Designing a minibinder against a Methylobacterium nitrate reductase

A surface that mixes hydrophobic and charged groups poses a double problem: a binder must cover the nonpolar side chains while leaving the polar ones either paired or in water. The site on this nitrate reductase from Methylobacterium was such a surface, with aliphatic residues and serines on its strands, and tryptophan, arginine and lysine on the neighbouring helices.

Target sequence, possibly a single domain of the enzyme: MAFVTLKDWRRRLAANAPHSAALKARLTPMLELGPNDCLSVSEISCGDPDCSDIETVVLVMRAGEQSRAVHIFRALREVDDADLAAACAEERQRRSAQLP

Starting minibinder, 83 residues: SNEDYEEEAEDIAMLTAVADRVGEYSEENGTKYTKEKFLDIVERNYDRAVEFFRERLPYRKSPKEVAEIGIEFMKEVKEDEEN

Structure prediction before any mutation:
């Protein structure tokens, strides 16, 4: 646990709950996820003294596939439509590369 | 390094997915294994949690299965704490 503090993680989960729920609701149809798929959206800050960056990580867990994480280098509340479109495009590209 | 940060960020995202599913499952079924209890246990047992879930989550997991795996972790830790 060198770069992220657990107290910051829990605080961000609580503070961001409505925004993360809204992003999940938007991403679900964009990624064509069904009821057997899982999606998480987490805001993660760099805990390293040399780093003050913040990011949003979208973890896509499709049934029967390996999980894939897409990194959006913005605070969760600052994620915009272009960021979401880019994240979905990246997930689709990585998924396509893993399928025969 | 950037690789260590990215790995830790993805581990946290994984734990967030489990926490969310545990919370939803608890609200739907009224179990005592709440999201807050999960977060409490993970906070005390972070490295153990990462190892446990990395082994169990890469394949074929529905929201219910993710929640059940999270509950399984909590039961295992509580048994150890009681002995």
């Amino acid at each position: 646990m060198a770069f992220v503090t657990l107290k910051d993680w829990r605080r961000r989960l609580a503070a961001n709950a409505p925004h993360s729920a809204a992003l999940k609701a938007r991403l679900t149809p964009m990624l064509e996820l069904g009821p057997n798929d899982c999606l998480s959206v987490s805001e993660i800050s760099c805990g390293d003294p040399d780093c003050s960056d913040i990011e949003t990580v979208v973890l896509v867990m499709r049934a029967g596939e390996q999980s894939r994480a897409v990194h959006i280098f913005r605070a969760l509340r600052e994620v915009d439509d272009a960021d979401l479109a880019a994240a979905c495009a990246e997930e689709r590209q990585r998924r396509s590369a893993q399928l025969p | 390094s950037n690789e260590d940060y990215e790995e830790e960020a993805e581990d946290i995202a994984m734990l967030t997915a489990v926490a969310d599913r545990v919370g939803e499952y608890s609200e739907e079924n009224g179990t005592k294994y709440t999201k807050e209890k999960f977060l409490d246990i993970v906070e005390r047992n972070y490295d153990r949690a990462v190892e446990f879930f990395r082994e169990r989550l890469p394949y074929r997991k529905s929201p219910k299965e993710v929640a059940e795996i999270g509950i399984e972790f909590m039961k295992e830790v509580k048994e150890d704490e009681e002995n």

All structures and binding effects described here were predicted by computation, and none was measured.

Initially, the binder's first helix lay against the target's strands and Trp9, while its second helix met target Leu6, Trp9, Arg10 and Leu13. A script chose the mutations. Each mutant was built from, and compared with, the best design so far, called the template.

1. A9V in the binder, compared with the template, produced tighter predicted binding. Binder Ala9, in the first helix, had touched only target Ile44, whereas valine also reached Glu55, Val57 and His71. Its extra methyl groups probably filled spare room against the strands, although binder Tyr5 lost its hydrogen bond to target Glu55. This mutant became the template.

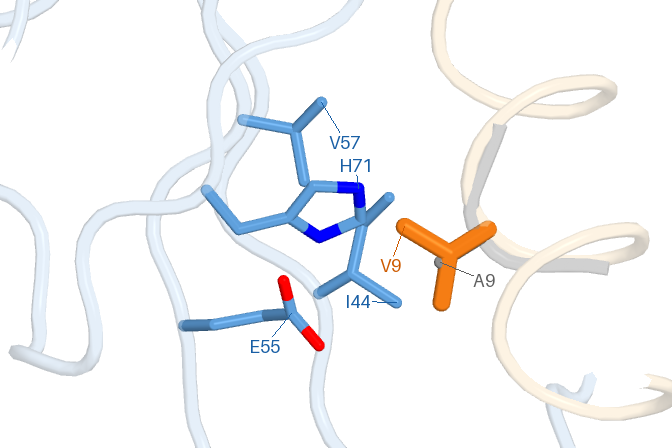
A9V beside target Ile44, Glu55, Val57 and His71, with the old side chain gray, the new one orange and target residues blue. Only one of the repeated predictions is pictured each time, with dashes for its possible hydrogen bonds; a bond that most other predictions lack is treated as absent in the text.

2. With Y5L+I12F+A13Q+P63I, predicted binding came out far weaker than for the template. Binder Leu5 lost target Cys46, and binder Phe12 gained target Leu6 but left Met1, Val4 and Ile44. Binder Gln13 added hydrogen bonds to the strands, while Ile63 stayed against target Asn36 and Cys38. The whole binder shifted, suggesting that the bulkier residues at 12 and 13 fitted poorly, though no single mutation could be blamed.

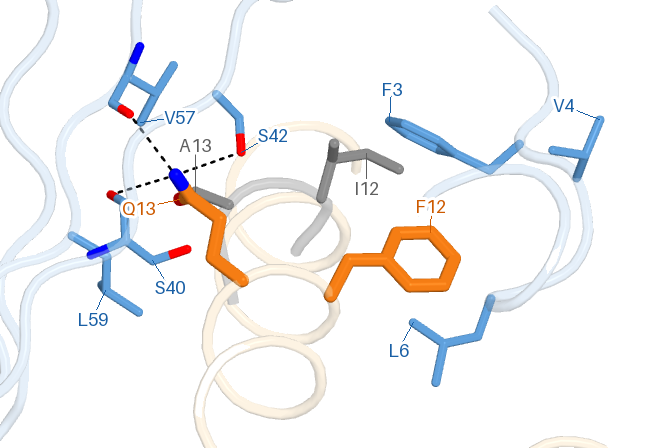
A13Q and I12F, with target residues including Val4, Leu6, Ser40, Ser42 and Val57.

3. What L15I produced was weaker predicted binding to the target. Both isomers at this first-helix position touched target Trp9, and the only contact lost was between binder Ala13 and target Leu59. Isoleucine branches closer to the backbone than leucine, which may have suited the helix or the indole ring less well.

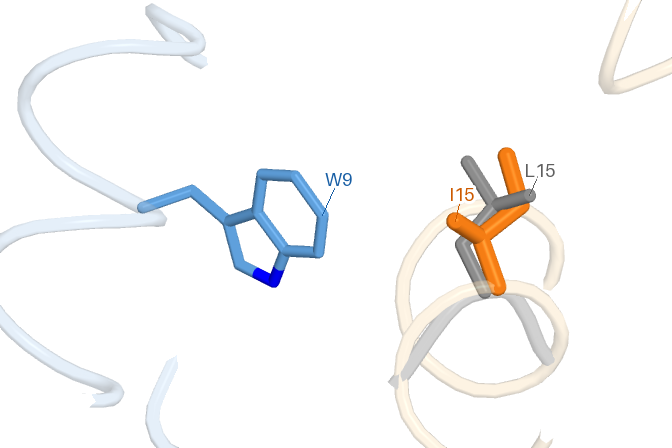
L15I beside target Trp9.

4. Y5F+R21Q+E36K+L39V gave looser modelled binding than the template. In the binder's second helix, Lys36 replaced a salt bridge to target Arg10 with a like-charge pairing, and the shorter Val39 no longer reached target Leu13. These losses plausibly outweighed any benefit from binder Phe5, which made broader contact, or Gln21, which removed a positive charge near target Lys24.

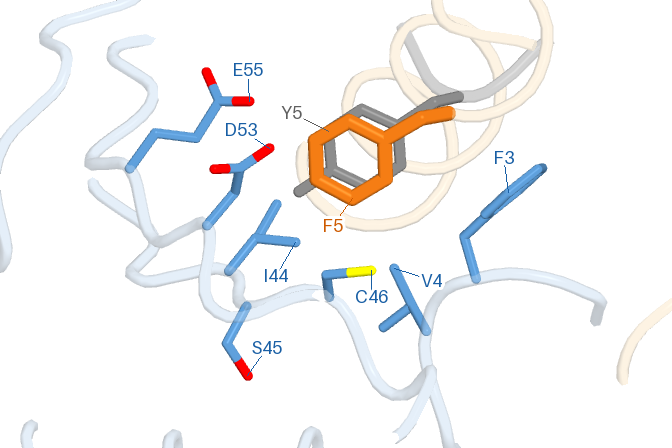
Y5F, with target residues including Phe3, Val4, Ser45, Cys46 and Glu55.

5. With E8M+I12L, computed binding came out stronger than for the template. Binder Met8 kept contact with target Val4 but gave up the glutamate's hydrogen bonds to the target's N-terminal backbone. Binder Leu12 retained target Val4, Trp9 and Ile44, and binder Tyr5 gained a hydrogen bond to the backbone of target Cys46. Less charge beside a nonpolar patch, or leucine's preference for helices, may have helped. Both mutations entered the template.

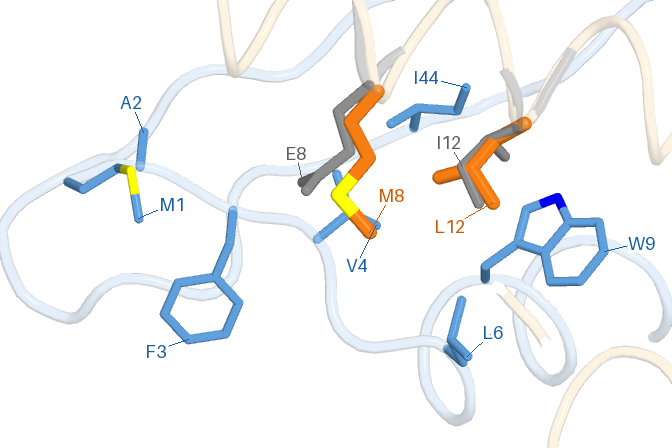
I12L and E8M, with target residues including Met1, Phe3, Val4, Trp9 and Ile44.

6. What E3P+K61E produced was essentially unaltered predicted binding. Binder position 3 had no lasting contact before or after. In a binder loop, Lys61 had lain against target Met61, Arg62 and Ala63 and hydrogen-bonded to the backbone of Glu65, while glutamate only grazed target Asn36 and Ala63. The lysine's contacts therefore seemed dispensable. The template was retained.

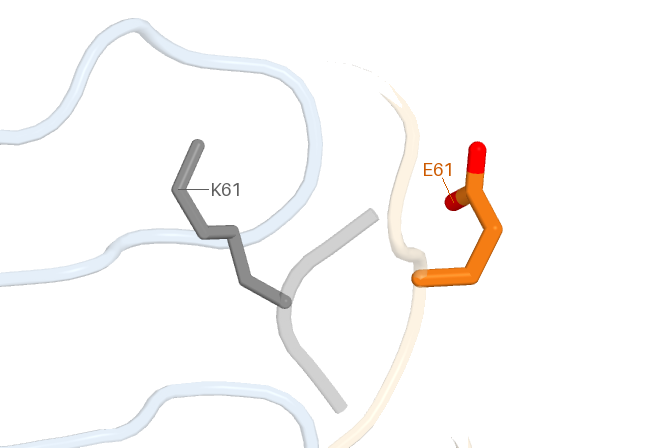
K61E, with the old binder laid onto the new pose and no target residue near enough to draw.

7. L12W+E36R+Y46K+K61T, compared with the template, produced much looser predicted binding. Binder Arg36 forfeited the salt bridge to target Arg10, and binder Lys46 lost the tyrosine's contact with target Leu6. Binder Trp12 reached that leucine instead, and Thr61 stayed against the target, but binder Tyr5 lost much of its hold. Crowding at 12 and charge reversal at 36 were both plausible causes.

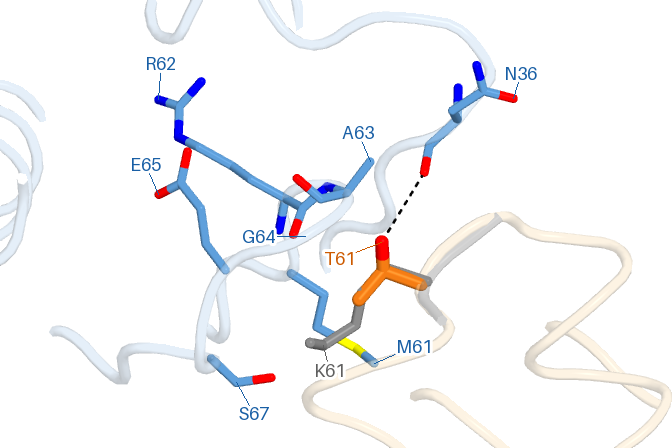
K61T, with target residues including Asn36, Met61, Arg62 and Ala63.

8. With K32G+E36D, modelled binding came out about equal to that of the template. Binder loop position 32 stayed clear of the target. Binder Asp36 preserved the salt bridge to target Arg10 and added a hydrogen bond from its own backbone, suggesting that charge mattered more here than length. Neither mutation was kept.

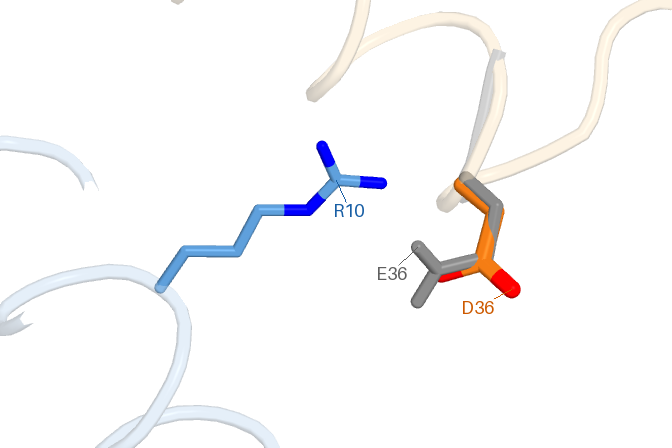
E36D beside target Arg10.

9. E36D+R60P left predicted binding to the target about the same. Binder Asp36 again paired with target Arg10. Binder Pro60 touched target Met61, which the arginine had not, but its neighbour Lys61 lost that same contact and its hydrogen bond to target Glu65. The loop appeared to trade interactions without profit, and the template stood.

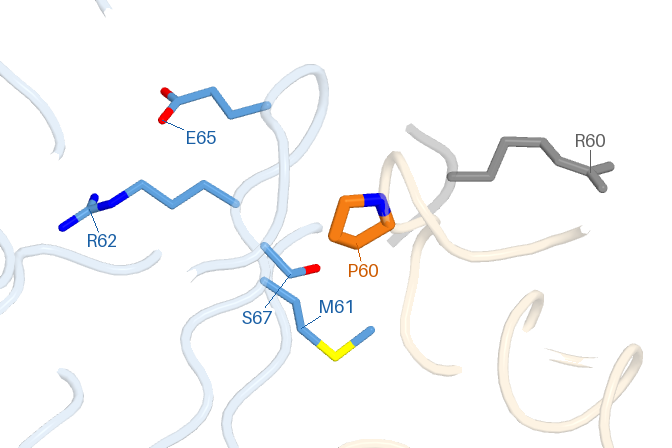
R60P with target Met61, Arg62, Glu65 and Ser67.

10. N45H produced predicted binding roughly equivalent to the template's. Neither asparagine nor histidine at this binder loop position engaged the target, which probably explained the indifference. Elsewhere, binder Glu36 gained a backbone hydrogen bond to target Arg10, and binder Glu43 drew away from target Leu6. The mutation was dropped.

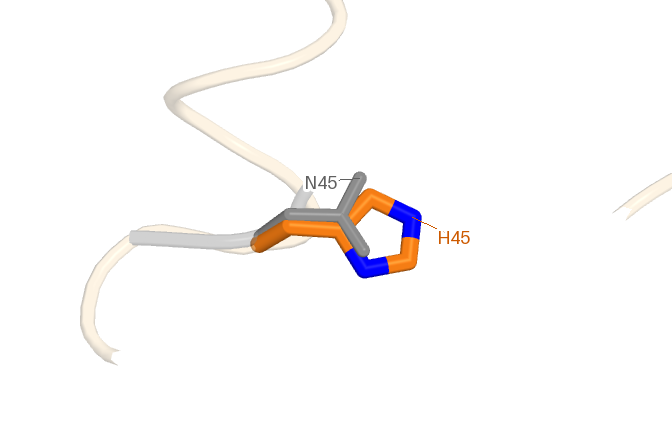
N45H, with no target residue near enough to draw.

11. With R60P alone, computed binding came out level with the template's. This time the proline merely brushed target Arg62, Ala63 and Gly64, and binder Lys61 again lost its hydrogen bond to target Glu65. Proline restricts a loop's backbone, but any stiffening brought no evident advantage, and it was not adopted.

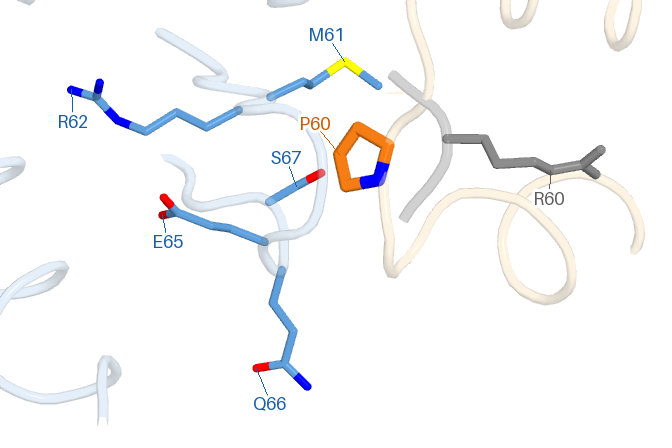
R60P with target Met61, Arg62, Glu65, Gln66 and Ser67.

12. What A13L produced was weaker predicted binding. Binder Ala13 had rested on target Val57 and Leu59, with its backbone hydrogen-bonded to Ser40. Leucine kept these interactions and spread onto target Ser40, Val41, Ser42 and Ile44, while binder Tyr5 lost its hydrogen bond to target Cys46. More contact was thus no guarantee of improvement. The helix probably ran too close to the strands for a large residue, a reading consistent with the earlier glutamine mutant.

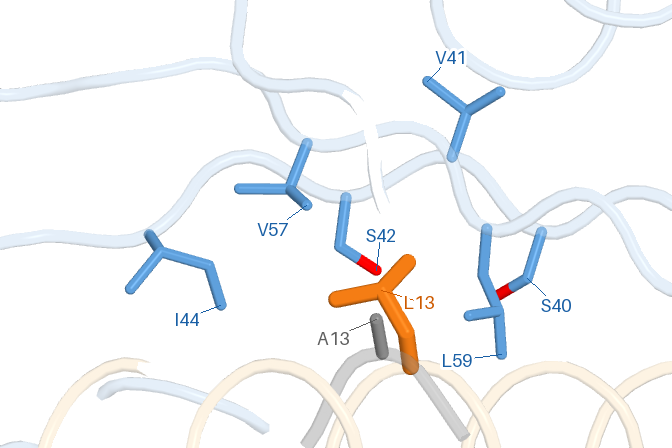
A13L with target Ser40, Val41, Ser42, Ile44, Val57 and Leu59.

13. Y5R+V9Y, compared with the template, produced looser modelled binding. Binder Arg5 touched only target Phe3, giving up Ala2, Val4 and Cys46. Binder Tyr9 extended across the strands and took over the hydrogen bond to the backbone of target Cys46. Either the ring was missed at 5 or it was too large at 9, or perhaps both; the double mutant could not distinguish these.

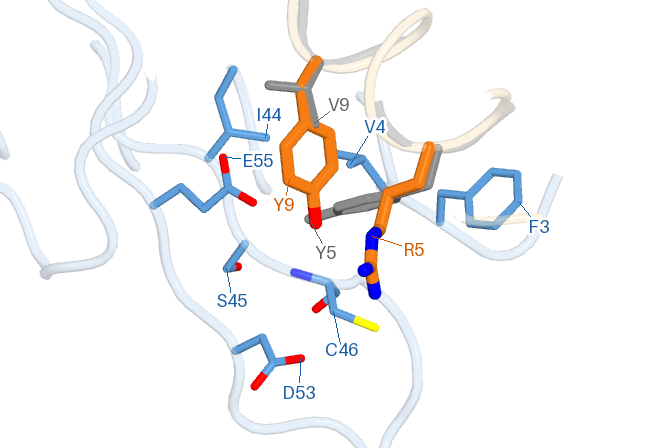
Y5R and V9Y, with target residues including Phe3, Val4, Ile44, Cys46 and Glu55.

14. With Y5F+E10A+E36F+L39P, predicted binding came out far weaker than for the template. The binder lost polar links at Phe5 (to the backbone of target Cys46), Ala10 (to target His71) and Phe36 (to target Arg10). Binder Pro39 still touched target Trp9, Arg10 and Leu13, but proline lacks an amide hydrogen and may have strained the second helix. The damage could not be apportioned.

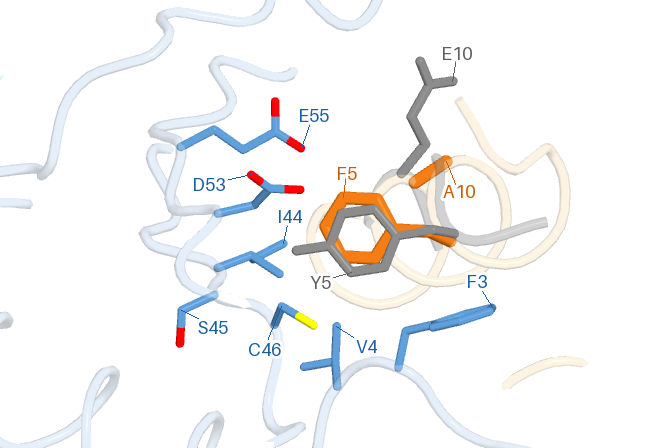
Y5F and E10A, with target residues including Phe3, Val4, Ile44 and Cys46.

15. What E10D produced was practically unchanged computed binding. Binder Glu10 had lain against target Ala69 and His71 and hydrogen-bonded to the histidine. The shorter aspartate lost the packing but kept the hydrogen bond, so the carboxylate was perhaps the useful part. The template kept its glutamate.

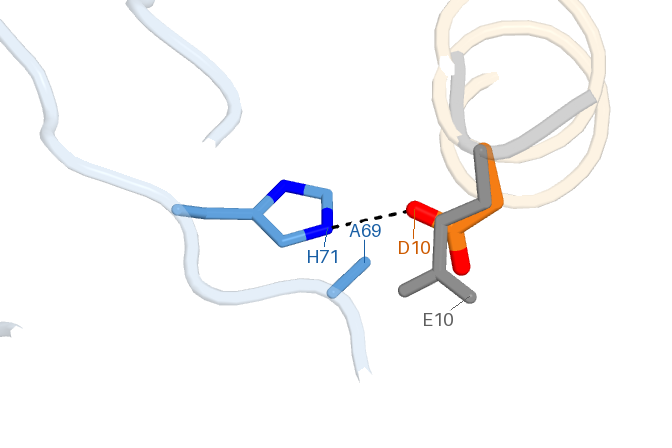
E10D beside target Ala69 and His71.

16. M8E+A17G+L39F+K61F gave looser predicted binding than the template. Binder Glu8 recovered its hydrogen bonds to the target's N-terminal backbone, and binder Gly17, like alanine, made only glancing contact. The binder's new phenylalanines kept their predecessors' packing partners, but Phe61 lost the hydrogen bond to target Glu65, and binder Val42 left target Trp9. Restored charge at 8, a helix-weakening glycine or bulk at 39 could each have contributed.

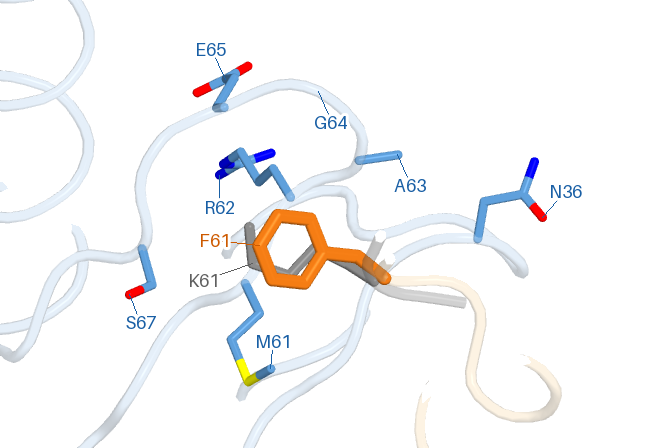
K61F, with target residues including Met61, Arg62, Ala63 and Glu65.

17. With K61E alone, modelled binding came out about equal to the template's. The binder again surrendered the lysine's close contacts with target Met61, Arg62, Ala63 and Glu65. Isolating the mutation strengthened the inference from mutant 6 that these interactions contributed little overall. The template was unchanged.

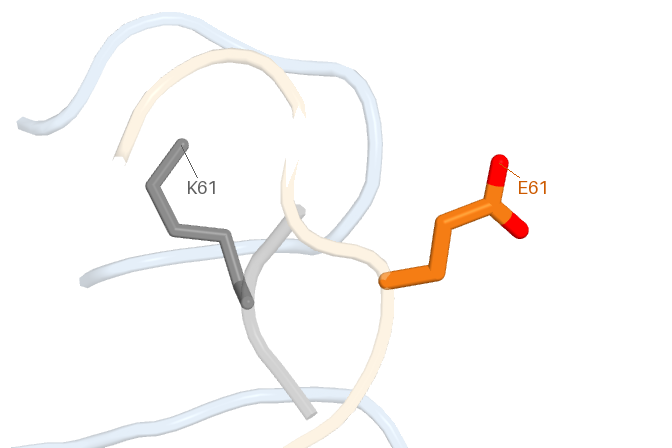
K61E, with the old binder superimposed on the new pose and no target residue close enough to show.

18. What D20E+Y46P+R56E+P58E produced was tighter predicted binding. Binder Glu20 kept the salt bridge to target Lys24, and binder Pro46 still touched target Leu6. Binder Glu56 made no stable contact, and Glu58 only skimmed target Glu65. Elsewhere, binder Val9 regained target Val57 and His71, and binder Met8 reached target Thr5, while binder Tyr5 left the target's N-terminus. These contacts did not clearly explain the gain or single out a mutation. All four entered the template.

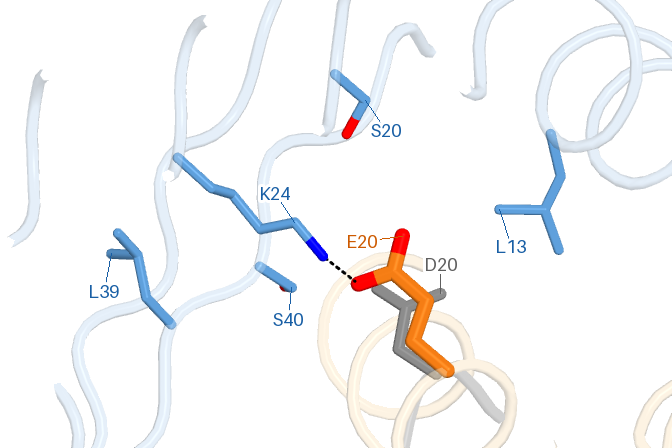
D20E with target Leu13, Ser20, Lys24, Leu39 and Ser40.

Mutant 18 was the best design overall, carrying E8M+A9V+I12L+D20E+Y46P+R56E+P58E relative to the start. It was predicted to bind far better than the starting design, and its interface was modelled with confidence.

Final sequence: SNEDYEEMVEDLAMLTAVAERVGEYSEENGTKYTKEKFLDIVERNPDRAVEFFREELEYRKSPKEVAEIGIEFMKEVKEDEEN

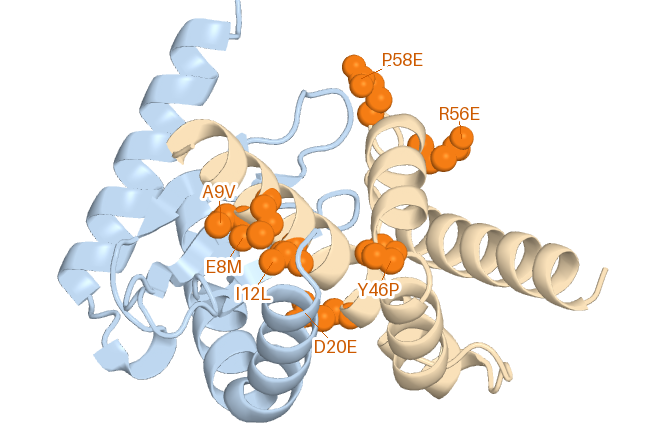
The final complex, with the target pale blue, the binder pale orange and side chains that differ from the start shown as orange spheres.

The predictions favored a first helix whose side chains were closely matched in size to the target's surface. In the binder, this meant valine at 9 and alanine at 13 against the strands, with leucines at 12 and 15 against target Trp9. Single mutations supported the choices at 9, 13 and 15, whereas binder Leu12 and Met8 improved the design as a pair. Hydrogen bonds bordered this nonpolar core, from binder Tyr5 to target Cys46, from an acid at binder position 10 to target His71, and from binder Thr16, which was never varied, to target Trp9 and Ser42.

The favored designs also answered the target's basic residues with acids. Binder Glu36, Asp40 and Glu43 surrounded target Arg10, with aspartate serving about equally at 36, and an acid at binder position 20 met target Lys24. Binder Leu39 covered target Trp9 and Leu13. Binder loop positions 32, 45, 60 and 61 tolerated change but offered no predicted gain. The predictions argued against leucine at binder position 13 and isoleucine at 15. Less directly, since the evidence came from combined mutations, they argued against aromatic residues at 9 or 12, loss of the negative charge at 36, and replacement of binder Tyr5 or Leu39.